Sequence changes in an antibody Fv modelled against acetolactate synthase

The target is acetolactate synthase from Chryseobacterium, possibly a single domain.

Target sequence: MKTEHKEYTITAYTEDYFGLISRINAIFSRRRISIQTFHVGPSETETVKKFIIVIRETEESVQKITRQMEKQVDVLEVHYHKNPHFTAMEYAS

Starting Fv, numbered sequentially along each chain: VH: QVQLKESGPGLVAPSQSLSITCTVSGFTLAKLTVNWVRQPPGKGLEWLGMIYPVGGTDYNSALKSRLSISKDNSKSQVFLKMNSLHTDDTARYYCARSRKHNLGYWGQGTTLTVSS VL: DIQMTQSPASLSASVGETVTITCRASGNIGEFVAWYQQKQGKSPQLLVYYADDLEDGVPSRFSGSGSGTQYSLKINSLQPEDFGSYYCQHKKDDRFTFGGGTKLEIK

The two are predicted to dock like this:
């Protein structure tokens, strides 16, 4: 029986630093988590980058990932929220 | 050195509005979240809300209809506005900087008394 | 909304004793739990975050623990400067919630 996973969007605000994308990606690959969406680009603030990462996991897993992301030296803040329409996306695939 | 300093009116009549300013230094307001917390006399801490680096806000659900948080990054100031004041809003009001889902740096607080 | 029940509301202990303060949540809150010390007339000061990580500069006699719905702050070998009020706090769903507080008095 499958543990019920929900879809979460993780938003991270970071400084602009080489190698950060690789370090963040490693957090997910070491946990063998399939990333649905990975976006990195400018934020509303010129010197701050914005990561948007979508995964399908338990909330416990998301909190552990968030804690690990926040420990990266160039990460300023990490937030997550549950996507309200995951069931529709899951059935479409 | 990280510092936060609150300033406000001190005494306000019921039904009026509160405006408190948090002036910050030692960090870039555009990069870190600032929170508002209050403490009624002799009572515990109550989180009011926060403003993110990019300007979005989240509020205590019980108070959301009366609260507004905004900021001016160029002046290093965060603003708390609360409408329709009651005597129960009498408290010390703090601003605090968050990181890693906690409140690591606090201002000294400013006392608001709501009394006719 | 998740409620935090902090116990005991007040506690008296002698210097050198070990004390434990507990927070219980009305539902699972995960690891985003912090503990604060507030001395009379002062702003709160962070002691512990992520349930069990000690803030820099905080004496090692303080420690946090817990999971799920119950979290604790332990103070080993209580010192005179440890008296004051203690608050737990969690963050879930973009909201912070504080426990009701524990007043620690030194006998």
């Amino acid at each position: 029986m499958k543990t019920e996973h929900k879809e979460y969007t993780i938003t991270a605000y970071t400084e602009d630093y080489f190698g950060l994308i690789s370090r963040i990606n490693a957090i997910f690959s070491r946990r063998r988590i399939s990333i649905q969406t990975f976006h990195v680009g400018p934020s509303e603030t010129e010197t701050v980058k914005k990561f948007i990462i979508v995964i399908r996991e338990t909330e416990e897993s998301v909190q552990k990932i968030t804690r690990q992301m926040e420990k990266q030296v160039d990460v300023l803040e990490v937030h997550y929220h549950k996507n309200p329409h995951f069931t529709a996306m899951e059935y479409a695939s | 050195q990280v510092q936060l300093k609150e300033s406000g009116p001190g005494l306000v009549a019921p039904s009026q509005s509160l405006s408190i300013t948090c002036t910050v230094s030692g960090f870039t307001l555009a990069k870190l979240t600032v929170n508002w917390v209050r403490q009624p006399p002799g009572k515990g801490l109550e989180w009011l809300g926060m403003i993110y680096p990019v300007g979005g806000t989240d509020y205590n659900s019980a108070l959301k209809s009366r609260l507004s948080i905004s900021k001016d990054n160029s002046k290093s100031q965060v603003f708390l506005k609360m409408n329709s004041l009651h005597t129960d809003d009498t408290a010390r009001y703090y601003c605090a900087r968050s990181r890693k889902h906690n409140l690591g740096y606090w201002g000294q607080g400013t006392t608001l008394t709501v009394s006719s | 909304d998740i409620q935090m029940t902090q116990s005991p509301a007040s506690l008296s202990a002698s210097v050198g004793e070990t004390v434990t303060i507990t927070c219980r949540a009305s539902g699972n809150i995960g690891e985003f739990v912090a503990w604060y010390q507030q001395k009379q007339g002062k702003s709160p000061q962070l002691l512990v975050y992520y349930a069990d990580d000690l803030e820099d500069g905080v004496p090692s006699r303080f420690s946090g623990s817990g999971s799920g719905t119950q979290y604790s702050l332990k103070i080993n070998s209580l010192q005179p400067e440890d008296f004051g009020s203690y608050y737990c706090q969690h963050k879930k769903d973009d909201r912070f919630t504080f426990g009701g507080g524990t007043k620690l008095e030194i006998k």

All structures and binding outcomes are computed predictions, untested by experiment.

Design 1 introduces heavy K31E/Y52K and light K91I. The predicted consequence is weaker binding than the reference, meaning the best design so far, here the starting Fv. Neither docks reliably, so contacts cannot explain the difference.

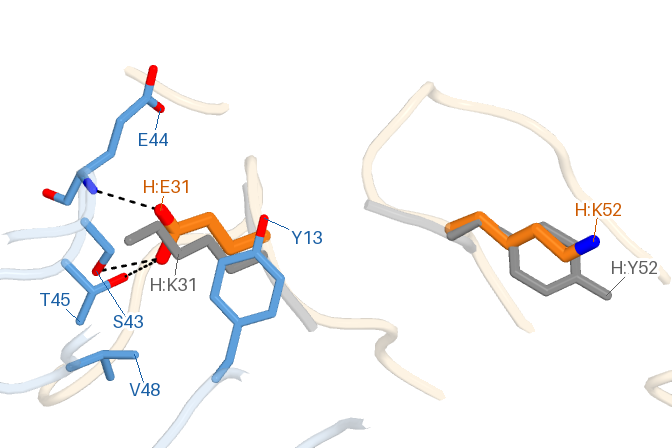
Heavy K31E/Y52K near target Y13, S43, E44, T45 and V48, with the old binder overlaid on the new pose (old side chains gray, new orange, target blue). Throughout, dashed lines are the polar contacts of just the one model drawn; the text counts only contacts that most of the models share.

In design 2, heavy A30N/H101I renders the modelled Fv less sticky toward the target. Its placement is again too uncertain to interpret.

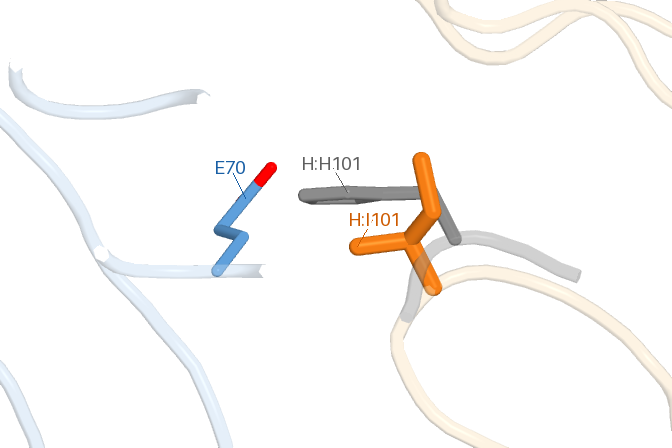
Heavy H101I near target E70, with the old binder overlaid on the new pose.

In design 3, heavy L32R/P53S with light K91Y is expected to lower affinity. No dependable binding mode emerges, and the starting Fv remains the reference.

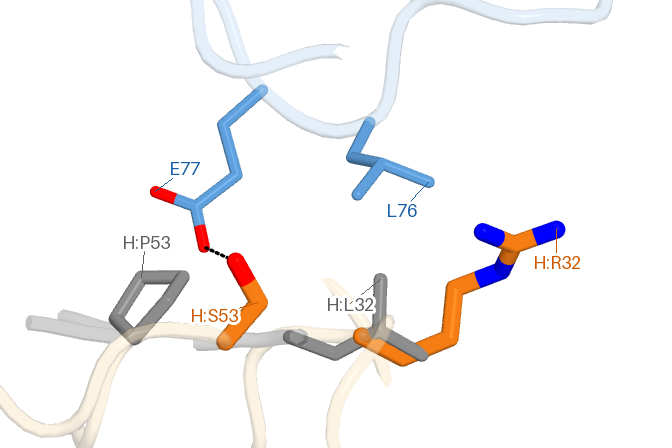
Heavy L32R/P53S near target L76 and E77.

Design 4, bearing heavy P53L and light D93E, is predicted to engage the target far more tightly and becomes the reference. The Fv now adopts a defined pose, with heavy L53 against target strand residues Y13 and E77. Light E93 makes no persistent contact, which suggests that leucine packing drives the gain, although neither change is tested alone.

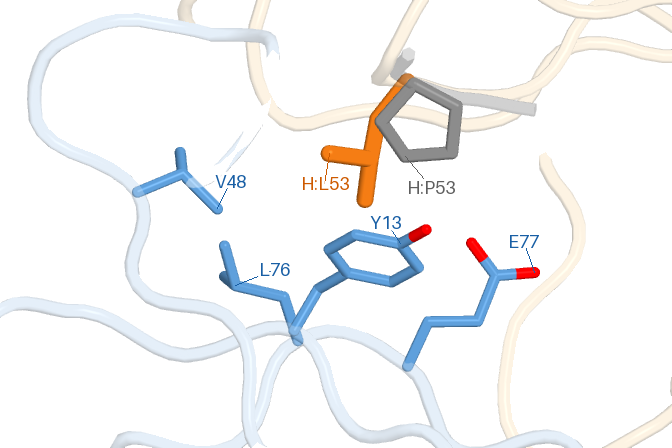
Heavy P53L near target Y13, V48, L76 and E77.

Design 5, the heavy Y52I/H101Q variant, is a stronger predicted binder and is carried forward. Heavy position 52 shifts its packing from target H79 to Y13. Heavy Q101 keeps the histidine's hydrogen bond to target E70, packs against that residue and also bonds to the target V78 backbone, plausibly because its flexible amide can reach both partners. Elsewhere, light E31 gains a salt bridge to target K64.

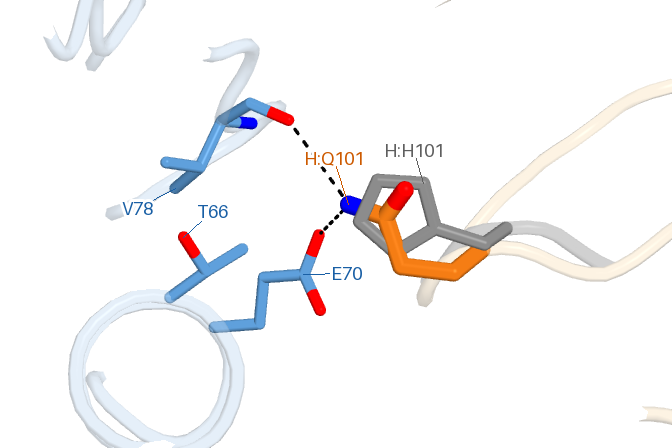
Heavy H101Q near target T66, E70 and V78.

Design 6 combines heavy L32H with light F32I/D94N, and the computed result is weakened binding. Light I32 retains target Q63 but loses the phenylalanine's contacts with T66 and Y80. Light N94 keeps a hydrogen bond to target H79 but loses the packing there and the bond to H81. Heavy H32 only grazes target E77. The combined losses may explain the decline.

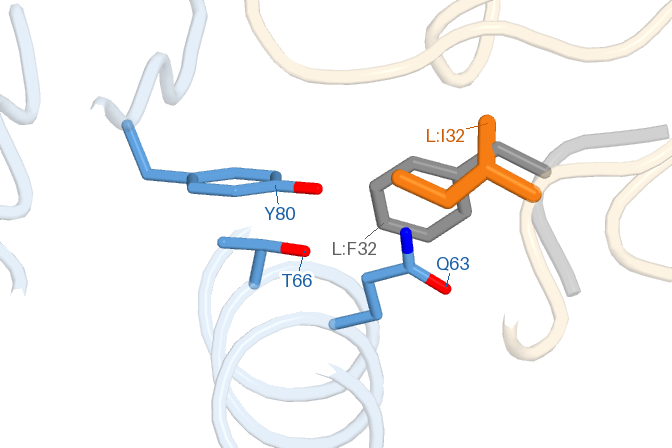
Light F32I near target Q63, T66 and Y80.

In design 7, heavy V54L/S98T with light K92R leaves predicted binding about the same, so the reference stands. Heavy L54 stays on target Y13 while trading E44 for S43, and heavy T98 remains marginal. Light R92 preserves the salt bridge to target E59 and adds packing. Gains and losses appear to balance.

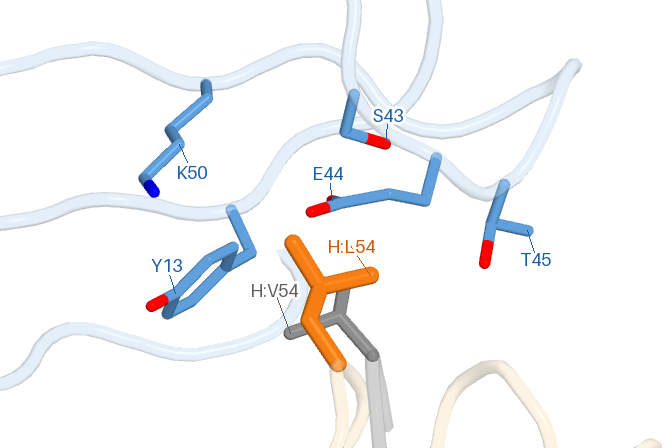
Heavy V54L near target Y13, S43, E44, T45 and K50.

In design 8, heavy I52R with light Y50M is expected to lower affinity sharply. Heavy R52 gains a salt bridge to target E77 and contact with H79, but leaves Y13. Light M50 lies against target R67 and E70, yet lacks the hydroxyl to hydrogen-bond to E70. The new charge pair apparently cannot offset these losses.

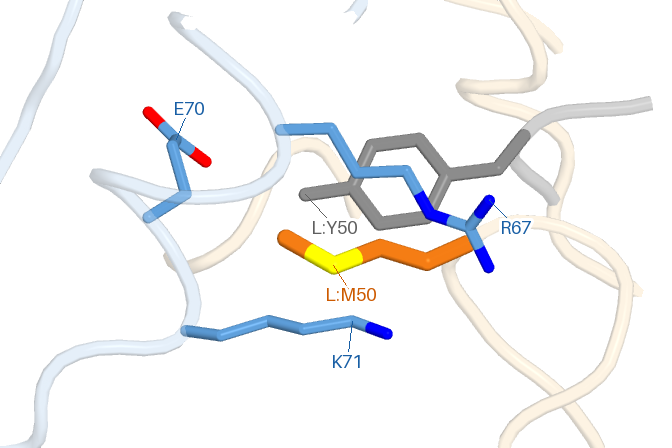
Light Y50M near target R67, E70 and K71.

Design 9, bearing light E31I/F32I/K92R, is modelled as binding more tightly and becomes the reference. Light I31 gives up salt bridges to target K64 and R67 and instead packs against Q63 and K64, keeping its backbone hydrogen bond to Q63. The aliphatic stems of these helix residues may suit a nonpolar partner. Light I32 again touches only target Q63, and light R92 still pairs with target E59. Both appeared earlier in designs that did not improve, which points to light E31I without isolating it.

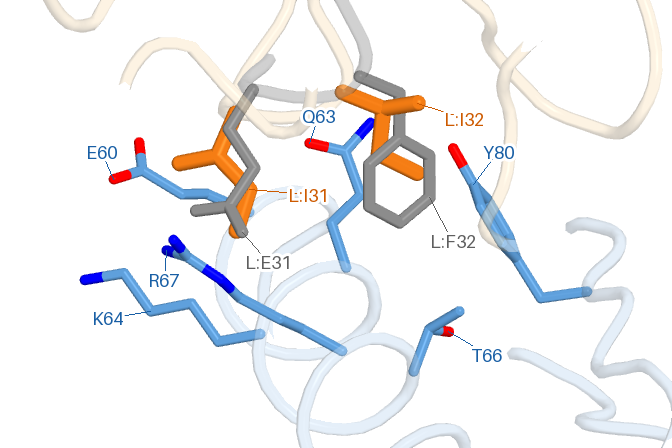
Light E31I/F32I near target E60, Q63, K64, T66, R67 and Y80.

Design 10 introduces heavy L53Y and light G30K/D94G. The predicted consequence is greatly weakened binding, with no reliable pose to inspect. Tyrosine may fit poorly where heavy L53 meets target Y13, L76 and E77, while glycine removes the light D94 side chain that bonds to target H79 and H81.

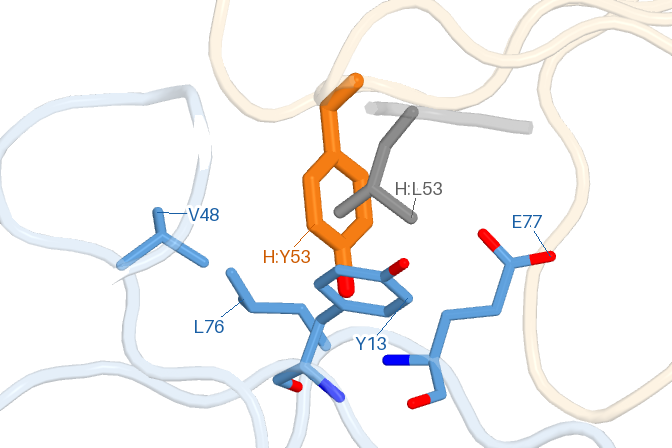
Heavy L53Y near target Y13, V48, L76 and E77.

In design 11, light I29N/Y50R/D52H makes the modelled Fv far less sticky. Light R50 loses all the tyrosine's contacts with target R67 and E70, light H52 loses the salt bridge to R67, and light N29 loses the backbone hydrogen bond to target Q63. Adding positive charge while removing an acid near target R67 is probably unfavorable.

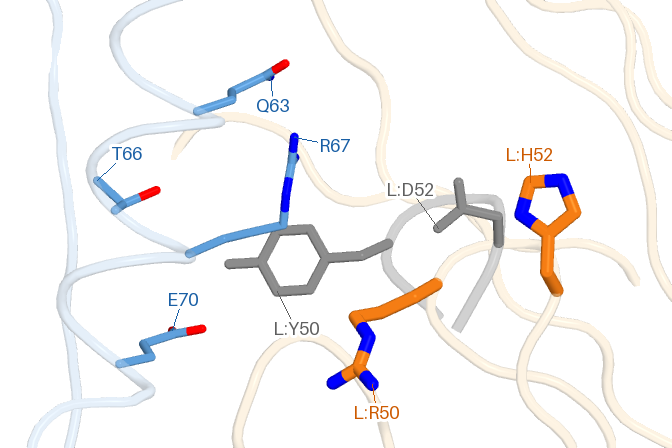
Light Y50R/D52H near target Q63, T66, R67 and E70.

In design 12, light E55A/D94N is expected to leave affinity essentially intact and is not retained. Light position 55 has no stable contact in either form. Light N94 loses the bond to target H81 but still bonds to and packs against H79, so the aspartate's charge seems dispensable.

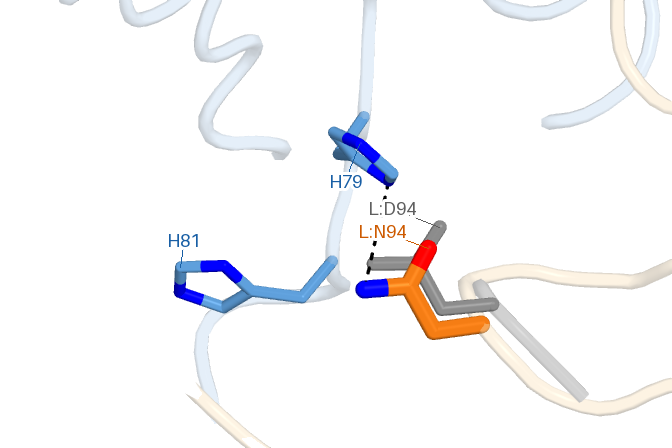
Light D94N near target H79 and H81.

Design 13, bearing heavy L53V and light Y50T, is predicted to engage the target less tightly. The shorter heavy V53 gains a backbone hydrogen bond to target E77 but no longer reaches Y13 or L76. Light T50 holds target R67 but loses E70, as does the hydrogen bond from heavy Q101. Both replacements may be too small for their sites.

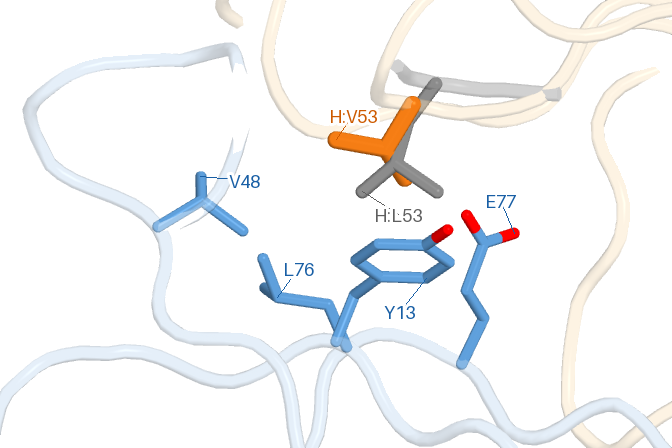
Heavy L53V near target Y13, V48, L76 and E77.

Design 14, the light I32L/A51V variant, is comparable to the reference in predicted binding and is not retained. Light L32 rests on target Q63 as isoleucine does, and light V51 makes no lasting contact, consistent with tolerance of conservative changes at both positions.

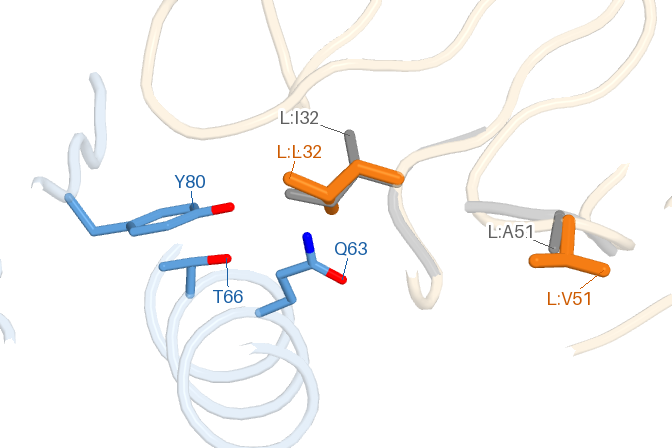
Light I32L/A51V near target Q63, T66 and Y80.

Design 15 combines heavy L32V/T33L with light Y50L, and the computed result is much weaker binding. Heavy L33 keeps its backbone hydrogen bond to target E77 but replaces the threonine's side-chain bond with packing. Light L50 retains only packing against target R67, and heavy V32 stays peripheral. Removing two hydroxyls that bond to target glutamates is a likely cause.

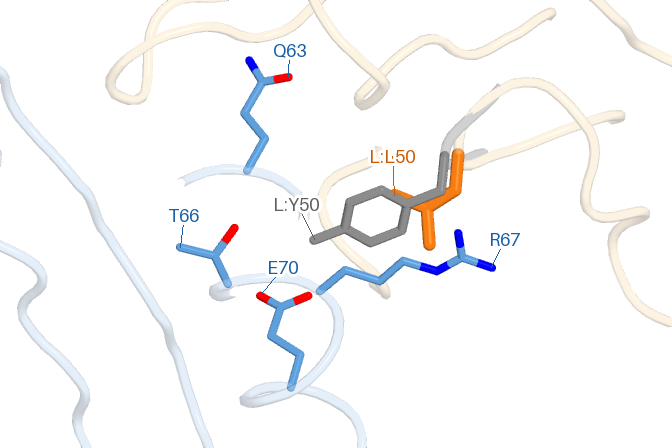
Light Y50L near target Q63, T66, R67 and E70.

In design 16, heavy L32H with light D53Y/F96I renders the modelled Fv stickier, and all three changes are kept. Light Y53 packs against target R67 in place of a salt bridge. Light D52 also loses its bridge to R67, while light I31 gains packing there. Heavy H32 only brushes target E77 and light I96 has no stable contact, so an aromatic ring against the arginine is a plausible, though unisolated, source of the gain.

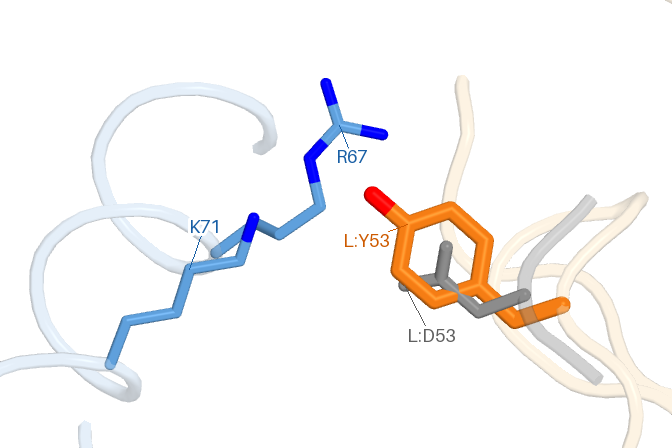
Light D53Y near target R67 and K71.

In design 17, heavy L53W/S98D with light D94N is expected to lower affinity substantially. Heavy W53 keeps target Y13 and E77 but exchanges L76 for V48, and heavy D98 places an acid near target E77. Light N94 again loses target H81, a loss tolerated in design 12, so tryptophan bulk or charge repulsion is the likelier cause.

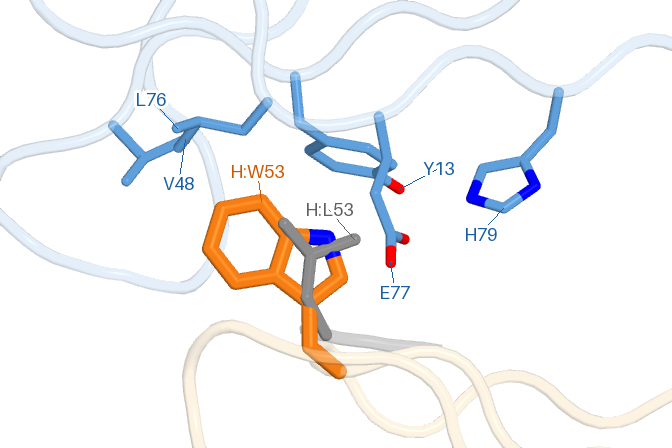
Heavy L53W near target Y13, V48, L76, E77 and H79.

Design 16 is the best overall, with a confidently modelled interface and far stronger predicted binding than the starting Fv. It carries heavy L32H/Y52I/P53L/H101Q and light E31I/F32I/D53Y/K92R/D93E/F96I.

Final Fv: VH: QVQLKESGPGLVAPSQSLSITCTVSGFTLAKHTVNWVRQPPGKGLEWLGMIILVGGTDYNSALKSRLSISKDNSKSQVFLKMNSLHTDDTARYYCARSRKQNLGYWGQGTTLTVSS VL: DIQMTQSPASLSASVGETVTITCRASGNIGIIVAWYQQKQGKSPQLLVYYADYLEDGVPSRFSGSGSGTQYSLKINSLQPEDFGSYYCQHKREDRITFGGGTKLEIK

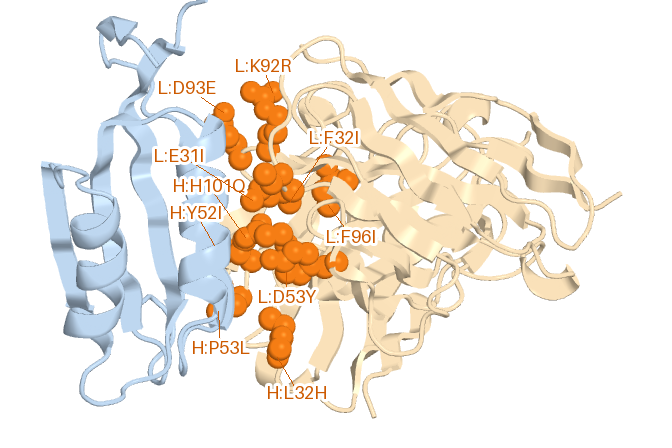
The final complex, with the target pale blue, the binder pale orange and side chains differing from the start as orange spheres.

On the target's strands, the predictions favor medium-sized aliphatic residues at heavy 52 to 54 around target Y13, especially leucine at heavy 53, which also reaches target L76 and E77. Hydrogen bonds complete this face: heavy T33 to target E77, heavy Q101 to the target V78 backbone and nearby E70, and aspartate or asparagine at light 94 to target H79. Along the helix, they favor light I31 and Y53 packing around target R67, light Y50 spanning target R67 and E70, and a basic residue at light 92 facing target E59. Because changes come in groups, individual preferences remain inferences. The predictions disfavor designs that put aromatic or smaller residues at heavy 53, replace light Y50, remove the heavy T33 hydroxyl or add positive charge beside target R67.